# Side-chain replacements in a minibinder against a Parcubacteria four-helix bundle

The surface covered by the binder was a helical face of a four-helix bundle protein from the Parcubacteria group, together with a proline-rich loop near that protein's N-terminus. The binder, 74 residues long, met it with its first and third helices. All structures and binding outcomes described here were predicted by computation, and none was measured in an assay.

Target sequence: MNTNQEVTPPPKLSGIASKLLTIYVEWQQYIHGLPKTLRHSLGIGIDKLFADIIGLTAEAQFSPKEMRIIPVSQAIIKNDTLKFMLYVLFELKGINSKKFLSLSIKIEEVGRMLYGWKNQCPKIPIPKPAVAIETKPH

Starting binder: MTAVERFFEAAEEYRRQLLRAAAKTPEGEEIARELRRAWGPLLARRGRATVVDIGAFFLLLVRLYYRLERRRRR

The two are predicted to dock like this:
């Protein structure tokens, strides 16, 4: 853990959630340097995306295994949106290429971790119609 | 116990830990005040809070933790 003796880390969260918190700390260092208009538009949106992804990964961790694929899949979508919003912020000169690359590399790593988690989730069975293909190819 | 309830309990534990750390420093009183201001509304909505609401509170805890850490280094 990166936290020292003053504040212990939160109760055990997934490795994904822990990595997201690390990225969020870096982002907080950058958001304070944004022009007011960008901070109140893209900055707020990016903050909300971090909250969304943290909440979804926690939901997945605390759900029964058979129910995890839904919040994990939603987290993947939000993580991709986060990367895109940071790219937009970079294009608008809110952060430089070094800051964007530093965040983007770690967000891509989170994306790979989420996709790996999704691949380990049990699939939710799709209800079969009574007249489906199963009755035909006997 | 639901995923929301389990995540809320995790937030409660982290909140308590941050309050203990804040009590050890002079600047901790302002952190404790800000934390109480945010905690009351979340607690009042416990049965209706979403995982996103709790996630936002977790991110506040992280910001306050790093504010406390930054002041100690100065």
């Amino acid at each position: 853990m990166n936290t020292n003796q003053e504040v212990t880390p939160p109760p055990k969260l997934s490795g994904i959630a822990s990595k997201l918190l690390t990225i969020y700390v870096e982002w907080q260092q950058y958001i304070h340097g944004l022009p007011k208009t960008l901070r109140h538009s893209l900055g707020i949106g990016i903050d909300k995306l971090f909250a969304d992804i943290i909440g979804l990964t926690a939901e997945a961790q605390f759900s029964p295994k058979e129910m995890r694929i839904i919040p994990v899949s939603q987290a993947i979508i939000k993580n991709d949106t986060l990367k895109f919003m940071l790219y937009v912020l970079f294009e608008l000169k809110g952060i430089n290429s070094k800051k964007f690359l530093s965040l983007s590399i770690k967000i891509e790593e989170v994306g790979r971790m989420l996709y790996g988690w999704k691949n380990q989730c049990p699939k939710i069975p799709i209800p079969k119609p009574a007249v489906a293909i199963e009755t035909k190819p006997h | 116990m639901t995923a929301v309830e389990r995540f809320f309990e995790a937030a409660e534990e982290y909140r308590r830990q941050l309050l203990r750390a804040a009590a050890k420093t002079p600047e901790g009183e302002e952190i404790a005040r800000e934390l109480r201001r945010a905690w009351g509304p979340l607690l009042a909505r416990r049965g209706r809070a979403t995982v996103v609401d709790i996630g936002a509170f977790f991110l506040l805890l992280v910001r306050l933790y790093y504010r406390l850490e930054r002041r100690r280094r100065r």

Initially, the binder's first helix ran from target Phe62 to the loop around Pro10, while its third lay against target Leu21, Tyr24, Phe50 and Ala51. Each mutant was made from, and compared with, the best design so far. All replacements were in the binder.

## 1. Phe7 to Tyr and Arg72 to Thr

Replacing Phe7 with Tyr and Arg72 with Thr was predicted to weaken binding. Phe7 had rested on target Ala58 and Phe62, and Arg72 on target Glu6, but the mutant could not be placed reliably. A hydroxyl in a nonpolar patch or a lost positive charge near glutamate could each have been responsible.

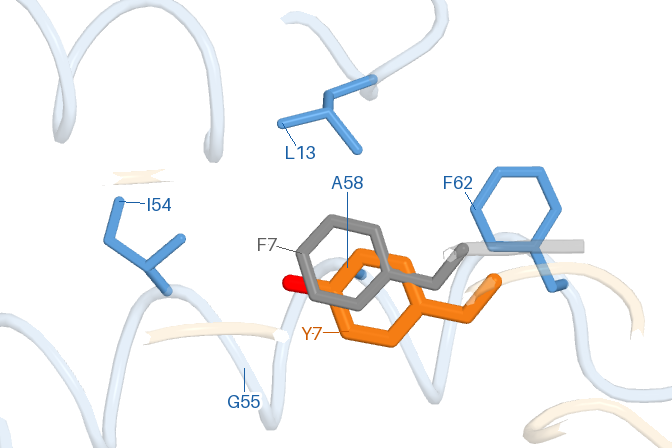
Phe7 to Tyr near target Leu13, Ala58 and Phe62, with the old side chain gray, the new one orange and target residues blue. Dashes in these pictures mark polar contacts in a single prediction; the text follows the consensus of the predictions, so the two can differ.

## 2. Leu59 to Glu and Leu68 to Tyr

The mutant combining Leu59 to Glu with Leu68 to Tyr ranked far worse, and its binding position was uncertain. Leu59 had nestled against target Tyr24, Phe50 and Ala51, whereas Leu68 had no regular partner. Burying a carboxylate was the likelier problem, although the replacements were not separated.

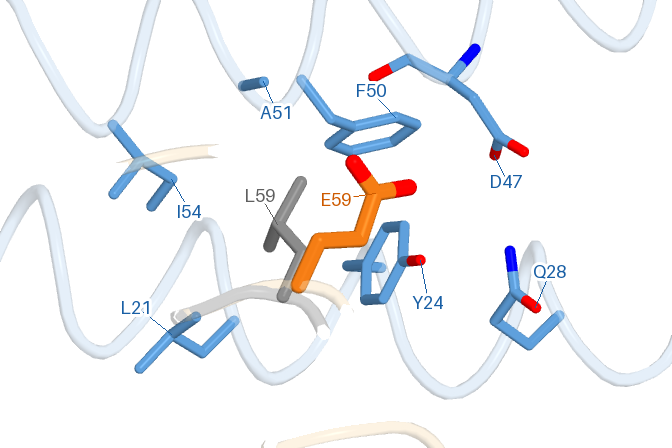
Leu59 to Glu, overlaid on the earlier pose, near target Tyr24, Phe50 and Ala51.

## 3. Ala3 to Pro

Changing Ala3 to Pro was predicted to boost binding, and this mutant became the best design so far. Alanine had touched target Glu59 and Phe62; proline touched Phe62 and Ser63. Proline is well tolerated in a helix's first turn, and its ring may have steadied that end of the binder.

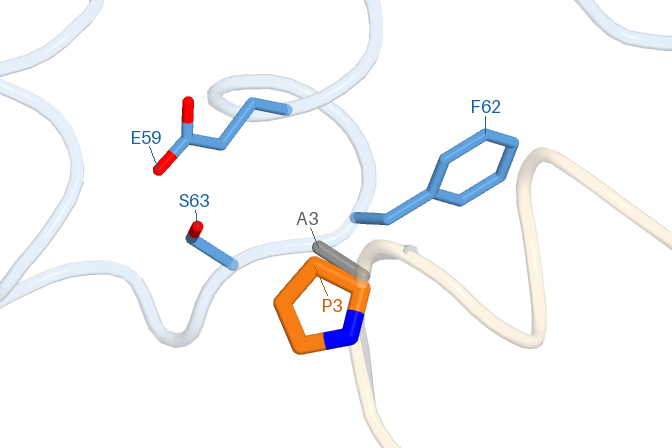
Ala3 to Pro beside target Glu59, Phe62 and Ser63.

## 4. Leu59 to Phe

With Leu59 changed to Phe, the modelled interaction got much weaker. No dependable arrangement replaced leucine's fit against target Tyr24, Phe50 and Ala51. Hydrophobicity alone was apparently insufficient, perhaps because the rigid ring was too bulky.

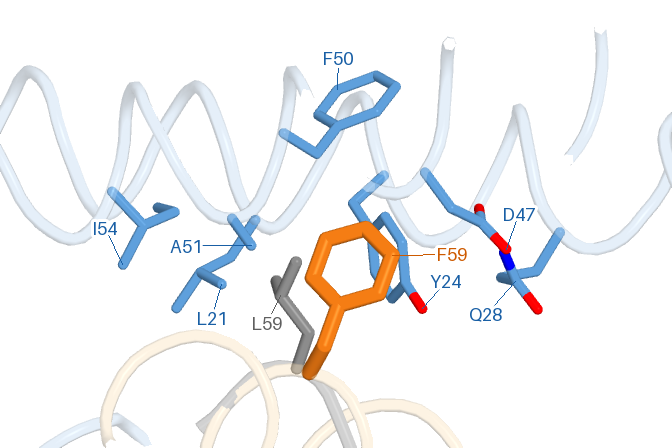
Leu59 to Phe, overlaid on the earlier pose, near target Tyr24, Phe50 and Ala51.

## 5. Glu69 to Arg

The Glu69 to Arg mutant was inferior by the score. Glutamate had only grazed target Val7, and arginine found no lasting partner. So small a contact explained little, though another positive charge may have been unwelcome in the binder's arginine-rich tail.

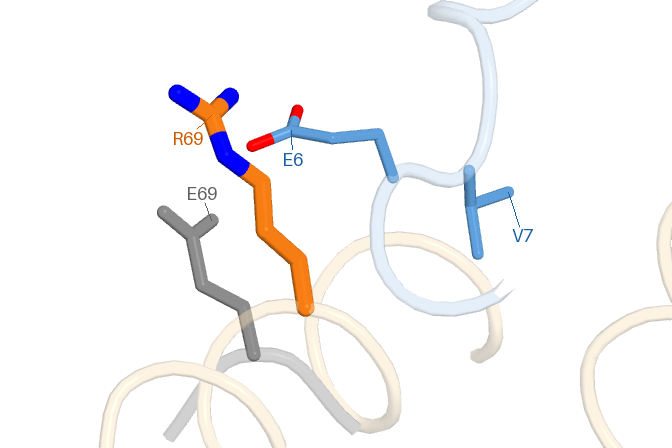
Glu69 to Arg near target Glu6 and Val7.

## 6. Leu59 to Arg

Replacing Leu59 with Arg was predicted to diminish binding greatly, and left the complex poorly defined. Like glutamate, arginine offered a charge where leucine had met target Tyr24, Phe50 and Ala51, suggesting that this nonpolar site accepted neither sign.

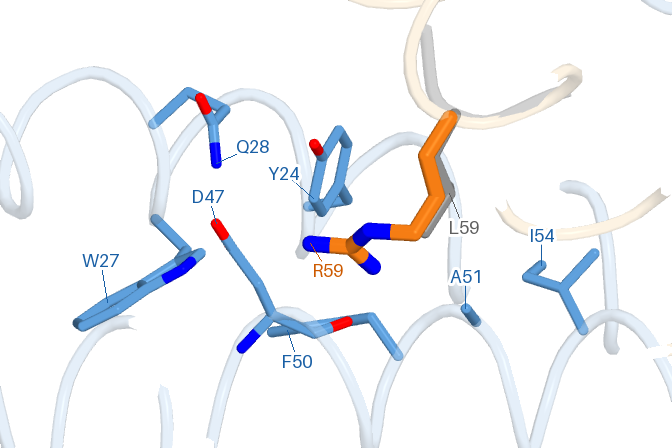
Leu59 to Arg, overlaid on the earlier pose, near target Tyr24, Asp47 and Phe50.

## 7. Tyr14 to Val

Tyr14 to Val ranked far worse, with no trustworthy placement. The tyrosine had lain on target Pro10 and Pro11 and hydrogen-bonded to the backbone of Thr8. Aromatic rings stack well on proline, and valine, short and without a hydroxyl, could probably supply neither interaction.

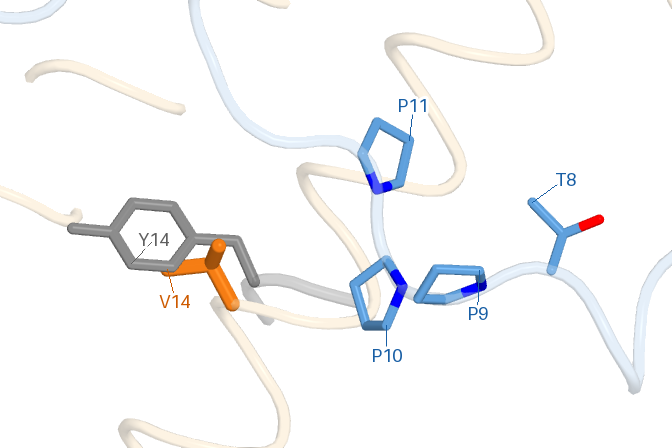
Tyr14 to Val beside target Thr8, Pro9, Pro10 and Pro11.

## 8. Arg6 to His

The modelled interaction got weaker when Arg6 was replaced with His. Both residues leaned on target Phe62, so the contacts did not explain the loss. A long, positively charged side chain may have suited that aromatic ring better.

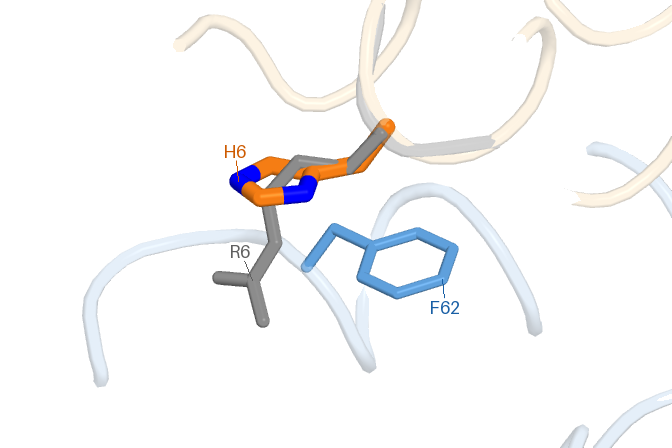
Arg6 to His beside target Phe62.

## 9. Tyr14 to Asp and Val51 to Arg

Together, Tyr14 to Asp and Val51 to Arg gave a mutant far inferior by the score and without a reliable pose. Tyr14 had held target Thr8, Pro10 and Pro11, while Val51 had covered target Gly55 and Glu59. Losing the aromatic ring again could have sufficed, leaving the arginine's effect unknown.

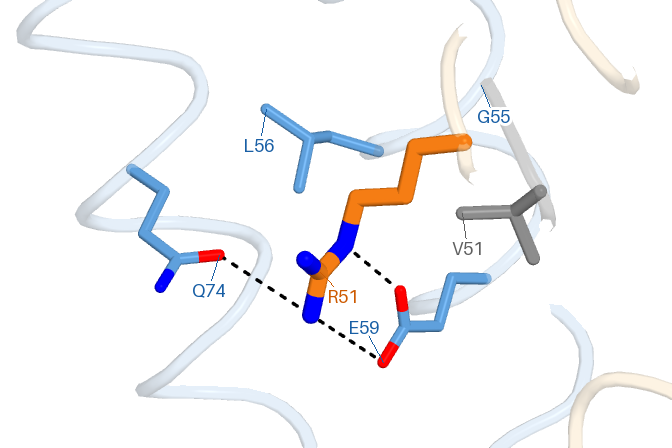
Val51 to Arg near target Gly55, Leu56 and Glu59.

## 10. Gly55 to Glu

Changing the binder's Gly55 to Glu was predicted to weaken binding severely, and no convincing complex emerged. The glycine had lightly brushed target Ala51, Ile54 and Gly55. Its value probably lay in letting the helices approach closely, leaving no room for a long, charged side chain.

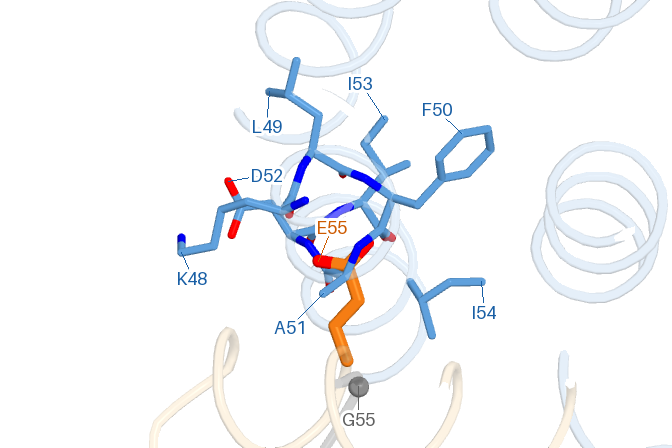
Gly55 to Glu, overlaid on the earlier pose, near target Ala51, Asp52 and Ile54.

## 11. Tyr66 to Phe

The Tyr66 to Phe mutant ranked far worse and could not be positioned with confidence. Tyrosine had rested on target Val25 and hydrogen-bonded to Gln29. Since only the hydroxyl was removed, that group appeared important in this design.

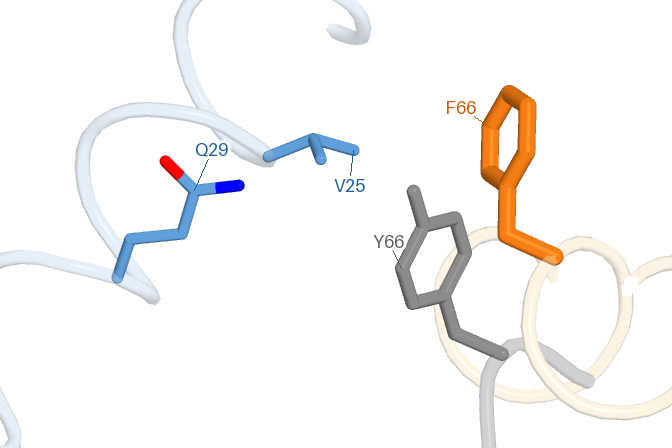
Tyr66 to Phe beside target Val25 and Gln29.

## 12. Arg73 to Tyr

Replacing Arg73 with Tyr diminished predicted binding. Neither residue, in the binder's terminal loop, consistently reached the target. Elsewhere, binder Val62 lost its contact with target Leu21, which suggested an indirect effect of unclear origin.

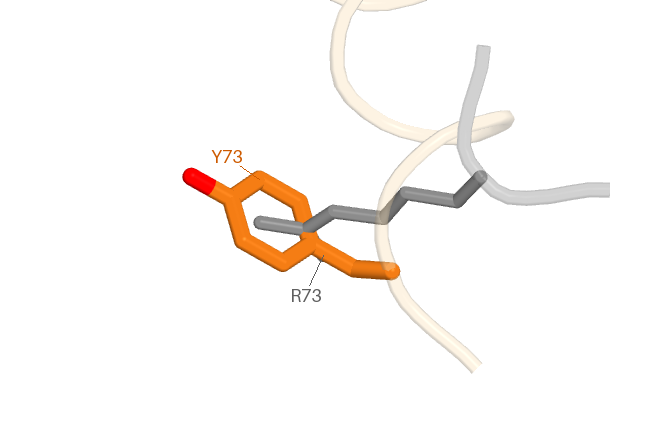
Arg73 to Tyr, with the old binder overlaid on the new pose and no target residue near enough to draw.

## 13. Pro3 to Met

Pro3 to Met made the modelled interaction much weaker and the pose uncertain. Proline had sat against target Phe62 and Ser63. As alanine had also been accommodated, this position seemed to prefer a compact residue to a long, flexible one.

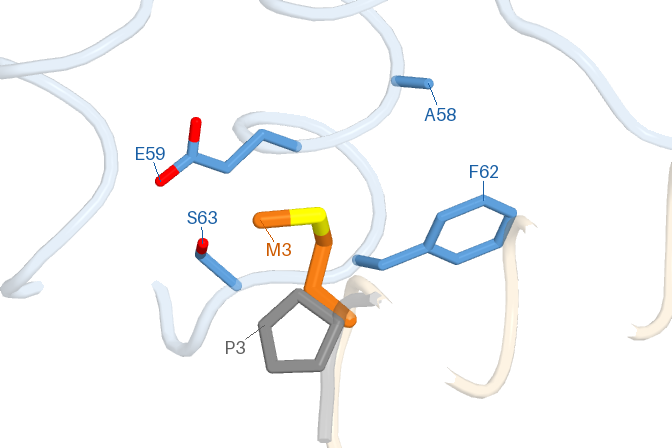
Pro3 to Met, overlaid on the earlier pose, near target Glu59, Phe62 and Ser63.

## 14. Val51 to Phe

Val51 to Phe was superior by the score and joined Pro3 in the best design so far. Phenylalanine kept valine's contacts with target Gly55 and Glu59 and added Ala58, plausibly because small target residues left room for a flat ring. The gain came despite binder Val52 losing target Asp52, and binder Tyr65 losing target Thr8.

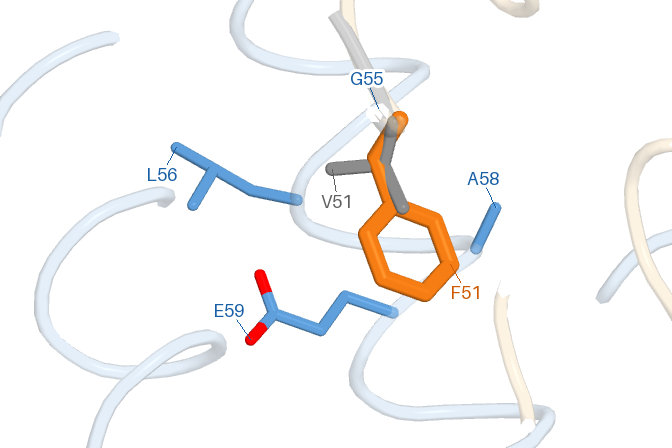
Val51 to Phe beside target Gly55, Ala58 and Glu59.

## 15. Leu59 to Thr

With Leu59 replaced by Thr, the mutant ranked far worse and lacked a credible pose. Threonine was probably too short and polar to fill the space beside target Tyr24, Phe50 and Ala51. With the glutamate, phenylalanine and arginine results, this pointed to a need for both leucine's shape and its hydrophobicity.

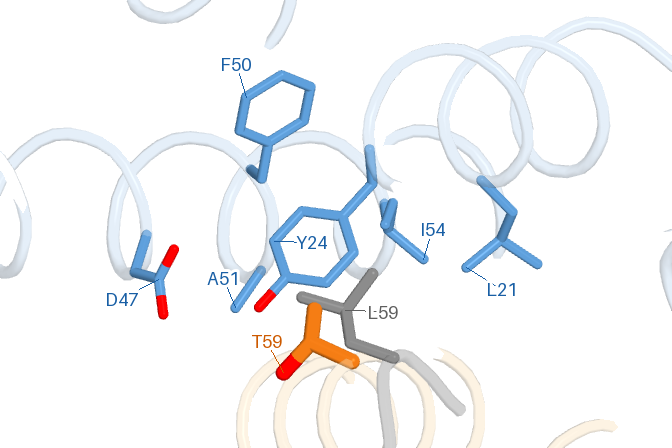
Leu59 to Thr near target Tyr24, Phe50 and Ala51.

## 16. Thr25 to Val and Tyr66 to Leu

Pairing Thr25 to Val with Tyr66 to Leu was predicted to diminish binding sharply. Binder position 25, in a loop, had no regular target partner before or after, and leucine retained tyrosine's contact with target Val25. The contacts therefore did not account for so large a loss.

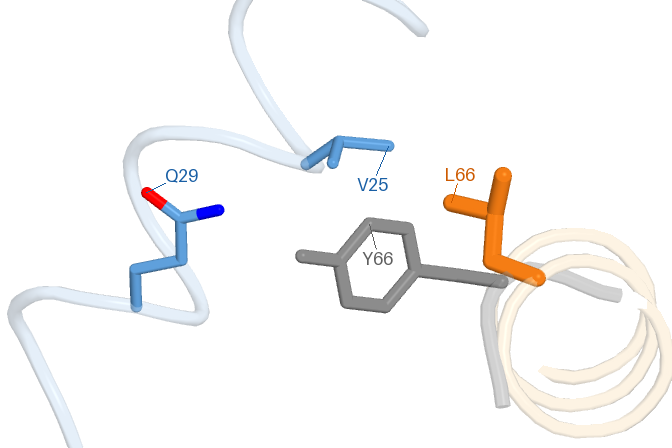
Tyr66 to Leu near target Val25 and Gln29.

## 17. Tyr66 to Leu

Alone, Tyr66 to Leu ranked worse, though by a smaller margin than the pair, implying that Thr25 to Val had added to that loss. Leucine still touched target Val25, but binder Phe58 lost target Pro10 while binder Val52 regained target Asp52. The smaller side chain, lacking a hydroxyl, may have let the helix shift.

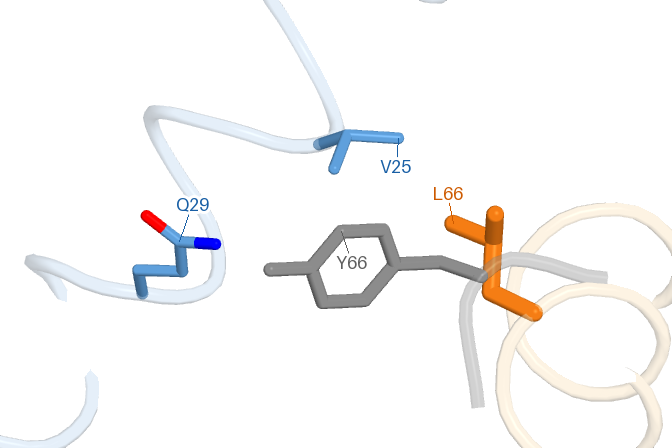
Tyr66 to Leu, as a single replacement, beside target Val25 and Gln29.

## 18. Arg6 to Lys and Ala21 to Glu

Arg6 to Lys combined with Ala21 to Glu was predicted to strengthen binding greatly, and both entered the best design so far. Lysine stayed against target Phe62 but lacked the hydrogen bond that arginine had by then formed with its backbone. Binder position 21 exchanged a faint contact with target Val7 for one with Thr8. These changes did not explain the gain, and neither replacement could be credited alone.

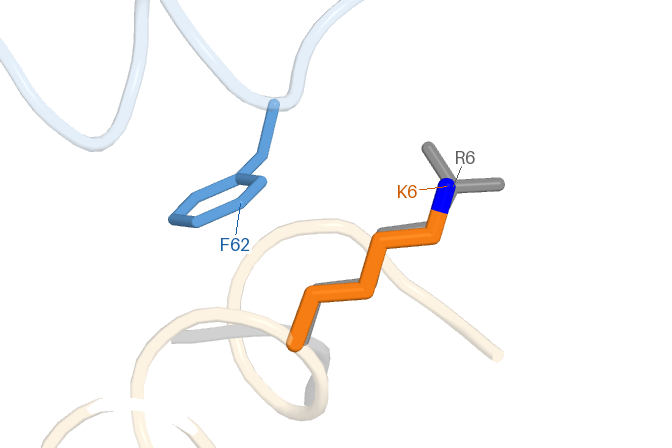
Arg6 to Lys beside target Phe62.

## 19. Val62 to Ala and Tyr66 to Leu

The mutant with Val62 to Ala and Tyr66 to Leu ranked about the same and was not carried forward. Alanine kept target Leu21 but lost Tyr24 and Val25. Leucine kept target Val25 but lost Val7 and the hydrogen bonds to Thr8, including that to its backbone. Why these losses cost so little was unclear, but Tyr66 appeared dispensable in this combination.

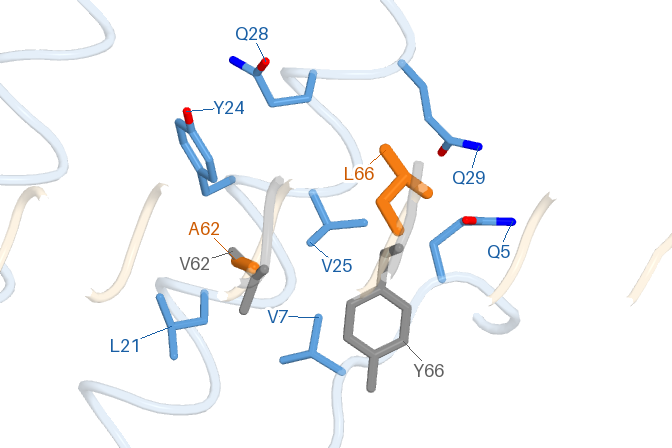
Tyr66 to Leu and Val62 to Ala near target Val7, Leu21, Tyr24 and Val25.

## The final design and the target's preferences

The best design overall was mutant 18, carrying Ala3 to Pro, Arg6 to Lys, Ala21 to Glu and Val51 to Phe. It ranked far better than the starting binder, and its interface was predicted with confidence.

Final binder: MTPVEKFFEAAEEYRRQLLREAAKTPEGEEIARELRRAWGPLLARRGRATFVDIGAFFLLLVRLYYRLERRRRR

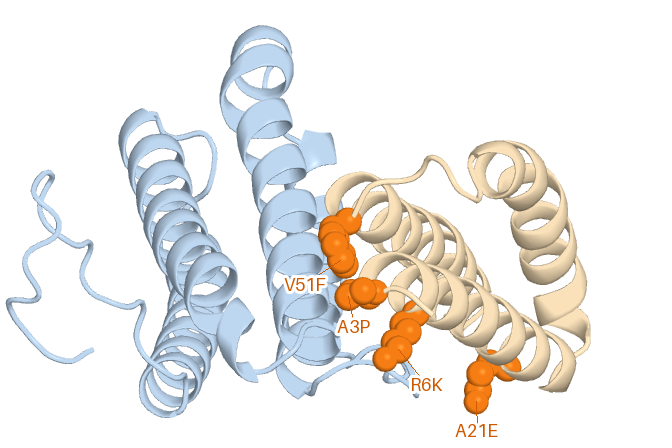
The final complex, with the target pale blue, the binder pale orange and side chains that differ from the start as orange spheres.

The predictions favored a closely fitted nonpolar centre: binder Leu59 against target Tyr24, Phe50, Ala51 and Ile54, with glycine at binder position 55. Around it they favored aromatic rings, with binder Phe51 over target Gly55, Ala58 and Glu59, and binder Tyr14 along the proline-rich loop, hydrogen-bonded to the Thr8 backbone. Binder Phe7 and Phe58 both touched target Leu13, although neither was tested alone.

Near target Phe62, the predictions favored a compact proline at binder position 3 and a long, positive side chain at position 6, where lysine was tested only alongside Glu21. Tyrosine was the safest choice at position 66, against target Val25, though leucine with Ala62 matched it in the final design.

The replacements to avoid, by these predictions, were charged, bulkier or smaller polar residues at binder position 59, glutamate at 55, small non-aromatic residues at 14 and methionine at 3. Replacements at 69 and 73 also ranked worse, so having little contact with the target did not make a position free to change.